# A minibinder for a GNAT family acetyltransferase

The target is a GNAT family acetyltransferase from Alphaproteobacteria. The site spans a strand near its N-terminus, neighbouring loops and an alanine-rich helix face, with acidic residues around the edge.

Target sequence: MSPDTDIIAATVDDASAVVSLWKACGLVVDYNPPMADFLRAVEQPSSTVLLAYEGDELVGSVMVGDDGHRAWIYYLATDPAHQRSGIGQRLVAAAEAWAAARGARKIQLMIRPSNHPVKDFYLATGYSETPRLVMAKWLDKEMTNQQIKDRN

Starting 72-residue minibinder: MRYIFDLNSPADLEALIALAAETNDPTLKAAARAMALYQAATESEHREIFYRMLRYLERRIRKKGWDFEVRR

This is the structural model for those sequences.
């Protein structure tokens, strides 16, 4: 019998559970504070975090945003104990529905070139690779100063 | 007080948005956003996703003590 999984939009009350899930999935790095990222995504009208629950247990999440041109996926996470159970596919489908209902015509994400399992997952769900150079600049003076020190 | 929202009614969406703003309740705000997505969706598959979101949020709202129902 397949578990009965519900997908919902997160509220601020879900923050502790989501941050714990992200840590368990290895998605937390020192320069991206996960609580601030979550709260910002939930509070802005142009983004959301979608959650997969089995009963009262949080088993997955995805962040999706609409920048006025494209929709973007970030922080797709599935509980390691529930890997390969279709939760990731259901979360991506919900992110696509969210984006389409807002009028977005295309949804995108970035994948490290070496992350073949994630690439294969998205290929299987109908995504295509569209190679681009991503150029980035820190706007935070603390991170900019660290970048300058690391080059010196 | 009893709150019943017809998911196909634009007036009921306005009423839910107003209730969420008046109470500043994050779960009611999430329900208003999901109802707006339900009304904007053109694909039946997407409407079903948003309906299921609303049914889950309905349960959370009821657990908080509200007499709250969504109807399709």
């Amino acid at each position: 019998m397949s578990p009965d999984t519900d997908i919902i939009a997160a509220t601020v009350d879900d923050a502790s559970a989501v941050v714990s899930l992200w840590k368990a999935c290895g998605l937390v790095v020192d320069y991206n504070p996960p609580m601030a990222d979550f709260l910002r995504a939930v509070e802005q009208p142009s983004s959301t975090v979608l959650l997969a629950y089995e009963g009262d247990e949080l088993v997955g999440s995805v962040m999706v945003g609409d920048d006025g041109h494209r929709a973007w996926i970030y922080y797709l996470a599935t509980d390691p104990a529930h890997q390969r159970s279709g939760i990731g596919q259901r979360l991506v489908a919900a992110a696509e529905a969210w984006a389409a209902a807002r009028g977005a015509r295309k949804i995108q994400l970035m994948i490290r070139p070496s992350n073949h399992p994630v690439k294969d997952f998205y290929l299987a769900t109908g995504y295509s690779e569209t190679p681009r150079l991503v150029m980035a600049k820190w706007l935070d003076k603390e991170m900019t100063n660290q970048q300058i020190k690391d080059r010196n | 007080m009893r709150y019943i929202f017809d998911l196909n009614s634009p007036a009921d969406l306005e009423a839910l948005i107003a209730l969420a703003a008046e109470t500043n309740d994050p779960t009611l705000k999430a329900a208003a956003r999901a109802m707006a997505l339900y009304q904007a969706a053109t694909e039946s598959e997407h409407r079903e996703i948003f309906y299921r979101m609303l049914r889950y949020l309905e349960r959370r709202i009821r657990k908080k003590g509200w007499d709250f129902e969504v109807r399709r």

All structures and binding outcomes here come from computation, not measurement. Each step changes the template, meaning the best design so far. Residues belong to the binder unless marked as the target's.

## Helices 2 and 3 against the target

The first step combines R33K, L37V and I49V. On helix 2, Arg33 hydrogen-bonds to the target backbone at Val42, Gln44 and Ser47, and Leu37 rests on target Trp98 and Ala101. On helix 3, Ile49 meets target Ala94. Computed against the template, the outcome is strongly negative for binding, and no reliable complex emerges. Lysine offers fewer hydrogen bonds than arginine and the valines have less reach, but their effects cannot be separated.

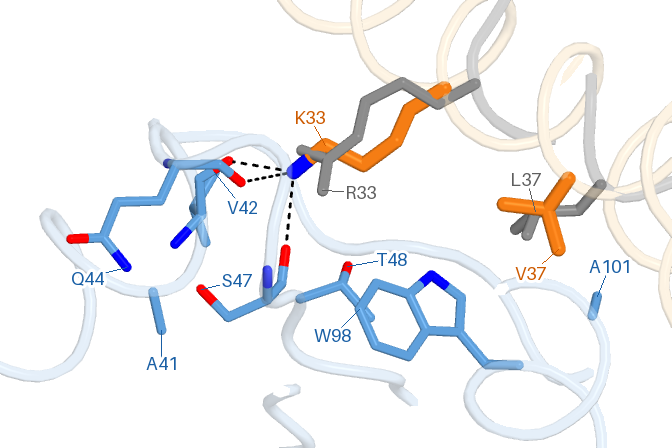
R33K and L37V near target Val42, Gln44, Ser47, Trp98 and Ala101, with old side chains gray, new ones orange and target residues blue. Here and below, any dashes link polar atoms that lie close in one sampled model; the text goes by what most predictions agree on, which may be fewer bonds.

Next, T27D replaces a helix 2 threonine that grazes target Thr11 and Asp13. The model reports impaired binding. Asp27 lies near target Asp13, so repulsion between the carboxylates may contribute.

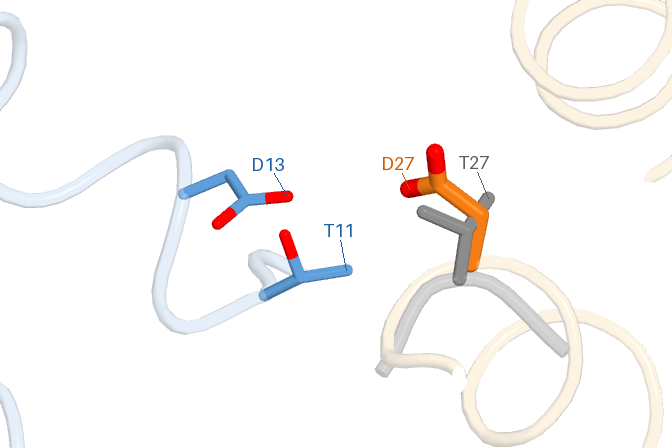
T27D beside target Thr11 and Asp13.

L37R, F50L and Y56R come together. Leu37 and helix 3's Phe50 share target Trp98 and Ala101, and Phe50 also covers target Ala97. Tyr56 lies against target Asp6, Ile8 and Tyr53 and hydrogen-bonds to the backbone of target Gly55. Per the model, the trio probably impairs recognition severely. The binder's placement becomes uncertain. A charge in the nonpolar patch is one plausible cause, though no change is isolated.

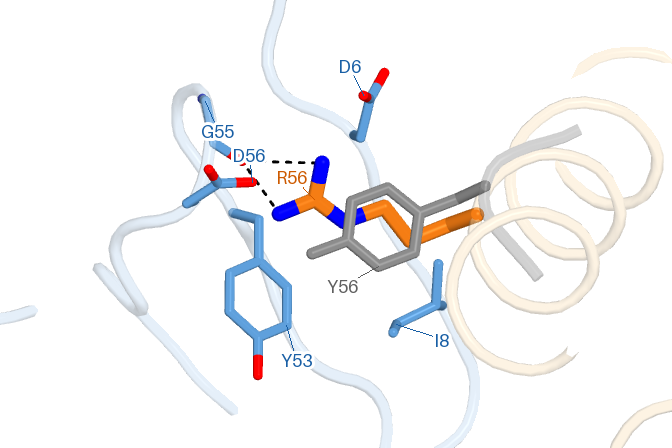
Y56R with target Asp6, Ile8, Tyr53 and Gly55.

T27D returns, paired with L28A. Thr27 skims target Thr11 and Asp13, while Leu28 has no lasting contact. Binding drops, per the model. This time Asp27 only brushes target Thr11, so repulsion cannot readily explain both aspartate results.

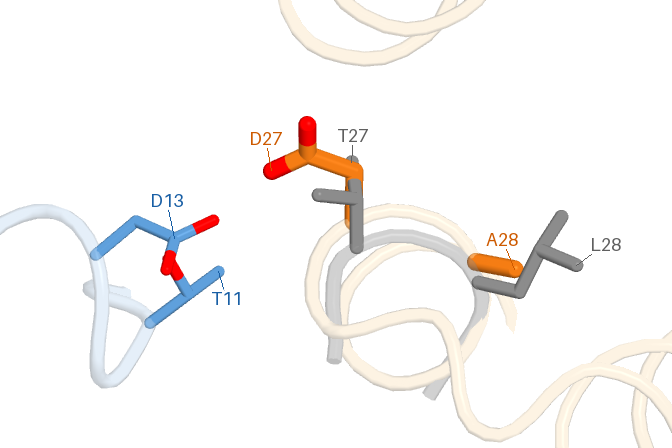
T27D and L28A near target Thr11 and Asp13.

The next step makes R33G, A40G and K63R. Arg33 holds the target backbone, Ala40 sits on target Ala101, and Lys63 just reaches target Asp56. The computed outcome is negative for binding. Arg63 forms a salt bridge with target Asp56, but Gly33 loses the hydrogen bonds and Gly40 keeps little contact. Those losses, perhaps with glycine's tendency to loosen helices, seem to outweigh the bridge.

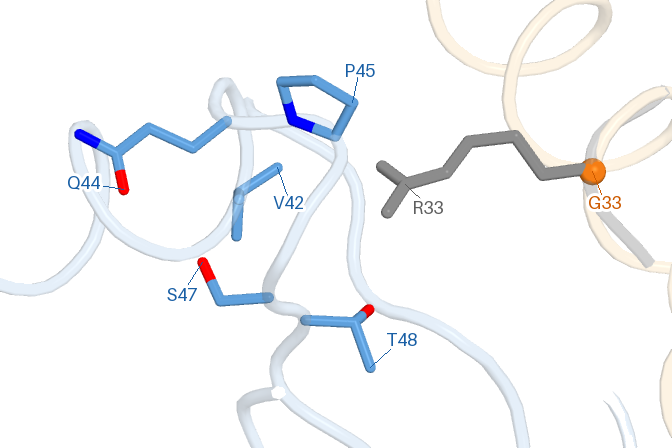
R33G opposite target Val42, Gln44 and Ser47.

A40E alone replaces the helix 2 alanine resting on target Ala101. The model's output is impaired binding. Glu40 keeps that contact, so the contacts offer no clear explanation, though a carboxylate may be costly beside a nonpolar surface.

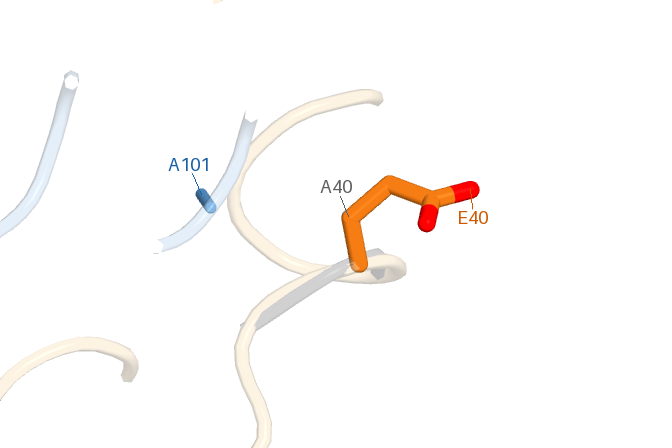
A40E next to target Ala101.

## Helix 3 along the target's first strand

With the starting design still the template, Y56A removes the ring that meets target Asp6, Ile8 and Tyr53, along with its hydrogen bond to target Gly55. Per the model, this probably enhances recognition greatly, and the variant becomes the template.

Ala56 touches only target Asp6, but Leu57 and Arg60 now settle on target Ile8, and Ile49 reaches target Ala97. Meanwhile Pro26 leaves target Val12, and Ala40 leaves target Ala101. The tyrosine may have propped helix 3 away from the strand: a residue with many contacts can still obstruct its neighbours.

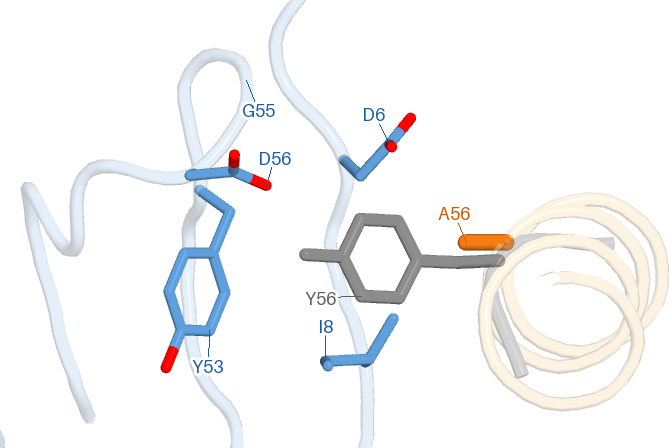
Y56A with target Asp6, Ile8, Tyr53 and Gly55.

R62Q removes a helix 3 charge that has no steady partner on the target. Binding holds about steady, per the model, and the change is not kept. Gln62 is equally uninvolved, which likely explains the result. Pro26 and Ala40 regain their lost contacts, while Leu57 slips off target Ile8.

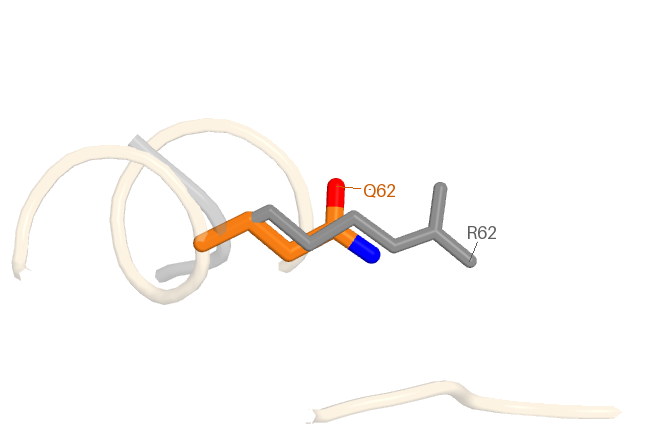
R62Q on the binder, with no target residue close enough to draw.

L57A shortens the leucine lying on target Ile8. Computed against the template, it is negative for binding. Ala57 still meets that residue and Ile49 gains target Ala93, but Arg33 loses its bonds to target Gln44 and Ser47, and Leu37 leaves target Ala101. Bulk here may help seat both helices.

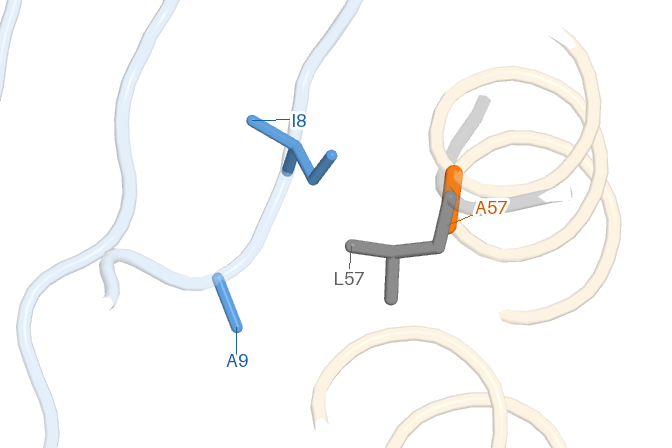
L57A beside target Ile8 and Ala9.

D25E and L57H alter a loop aspartate without stable target contact and the same leucine on target Ile8. The model reports improved binding, and both changes enter the template. His57 lies against target Ile8 and Ala9 and hydrogen-bonds to the latter's backbone. Elsewhere, Ile49 gains target Ala93 and Lys64 forms a salt bridge with target Asp13. Glu25 makes no steady contact, so histidine's mix of bulk and polarity is the likelier cause, although it is not tested alone.

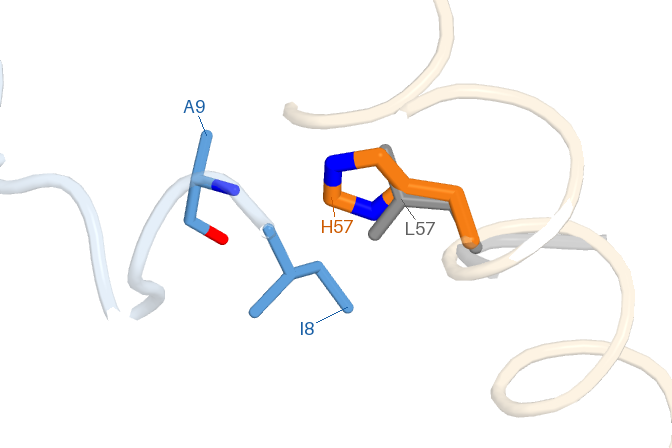
L57H beside target Ile8 and Ala9.

## The target's helix face and the interface margins

H46L, I49L and F50D all fall on helix 3. His46 touches target Ala97, Ile49 spans target Ala93, Ala94 and Ala97, and Phe50 covers target Ala97, Trp98 and Ala101. Per the model, recognition is probably much impaired, with no dependable binding geometry. Burying aspartate in place of an aromatic ring is a likely cost, but the leucines may also matter.

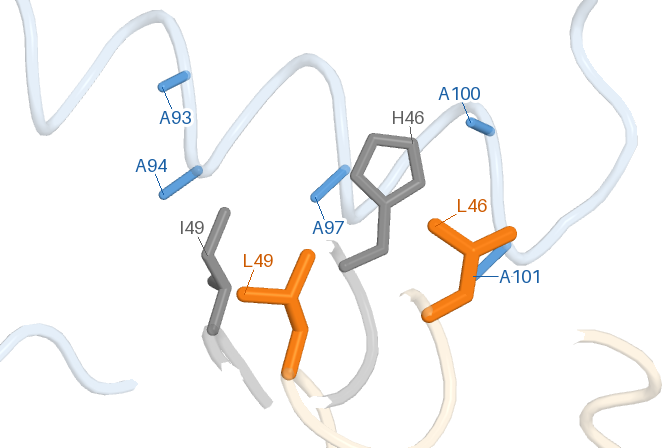
I49L and H46L facing target Ala93, Ala94 and Ala97.

I17R replaces a helix 1 isoleucine outside the interface. Predicted binding stays roughly level, and the template is retained. Arg17 finds no target partner either, probably the reason it matters little. Pro26 picks up target Val12 and Arg60 bonds to target Tyr53, while Ile49 loses target Ala93.

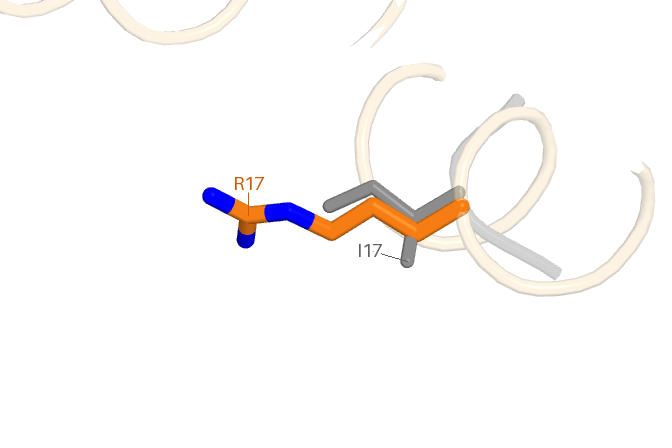
I17R on the binder, with no target residue in view.

A30M and R60H follow. Ala30, on helix 2, lightly touches target Ala9 and Thr11, while Arg60 rests on target Ile8 and pairs with target Asp14. The computed outcome is strongly negative for binding. Met30 presses against target Ala9 and Thr11, and His60 against target Ile8 and Tyr53, but the salt bridge is gone. Either that loss or crowding by methionine could be responsible.

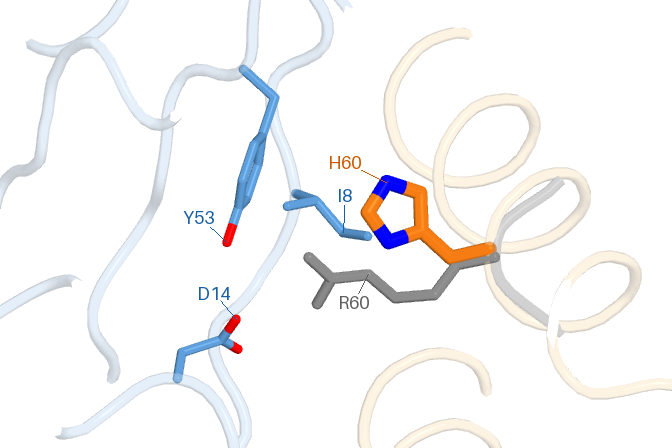
R60H with target Ile8, Asp14 and Tyr53.

P26S and F50E replace the helix 2 proline on target Thr11 and the ring over target Ala97, Trp98 and Ala101. The model's output is severely impaired binding, with no trustworthy complex. An acid on the nonpolar patch is again suspect, although losing proline's rigidity may contribute.

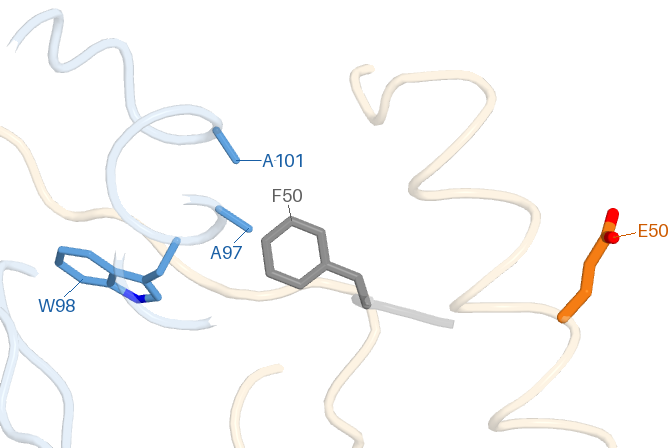
F50E laid onto the template's pose, with target Ala97, Trp98 and Ala101.

A11E puts an acid on helix 1, where Ala11 has no regular target contact. Per the model, it probably leaves recognition intact, and it is not carried forward. Glu11 also stays clear of the target, which may explain the tolerance. Pro26 gains target Val12 as Ile49 loses target Ala93.

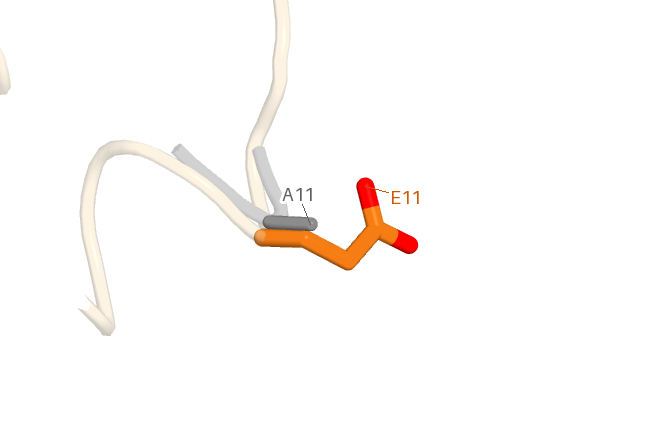
A11E on the binder, with no target residue near enough to show.

T27E, A34V and I61L are made together. Thr27 grazes target Thr11, while Ala34 on helix 2 and Ile61 on helix 3 have no persistent contacts. Binding rises, per the model, and all three are kept. Glu27 brushes target Thr11, Val34 just reaches target Ala9, and Leu61 stays uninvolved. Pro26 adds target Val12 and Met53 adds target Ala9, suggesting a subtle repacking that cannot be assigned to one change. Unlike the T27D variants, this one accommodates an acid at position 27.

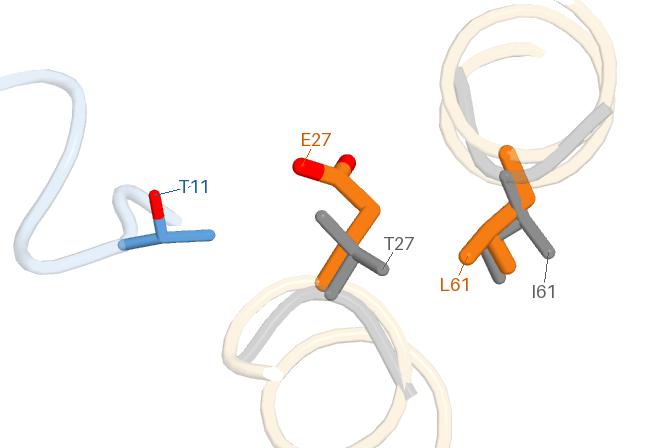
T27E and I61L, with target Thr11.

## The whole interface

The best design carries D25E, T27E, A34V, Y56A, L57H and I61L, and is predicted to bind far better than the start, with a confidently modelled interface.

Final sequence: MRYIFDLNSPADLEALIALAAETNEPELKAAARVMALYQAATESEHREIFYRMLRAHERRLRKKGWDFEVRR

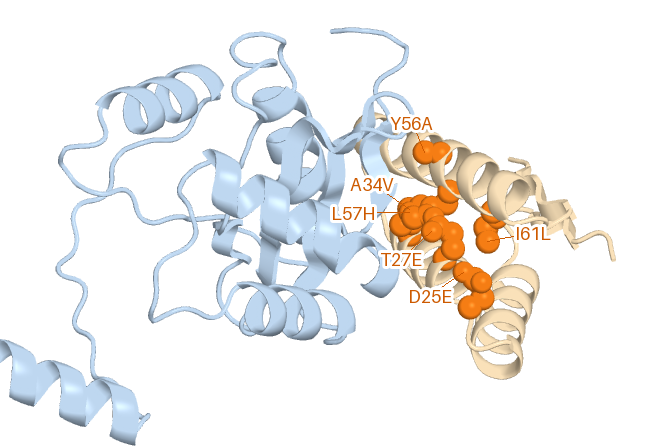
The final complex, with the target pale blue, the binder pale orange and side chains that differ from the start as orange spheres.

The predictions favor nonpolar cover from Leu37, Ile49 and Phe50, flanked by His46, over the target's alanines and Trp98. They also favor keeping Arg33 against the target backbone, although these positions are only varied in combinations.

Along the target's strand, they favor a small residue at binder position 56 and a larger one at 57, with histidine able to bond to the backbone. Met53 and Pro26 add nonpolar contact. Basic side chains suit the acidic rim, where Arg59, Arg60, Lys63 and Lys64 pair with target Asp6, Asp14, Asp56 and Asp13, respectively.

On the binder, the predictions disfavor tyrosine at 56, alanine at 57, aspartate at 27 and glutamate at 40. The combined changes also caution against charges at 37 or 50 and against giving up Arg33 or Arg60.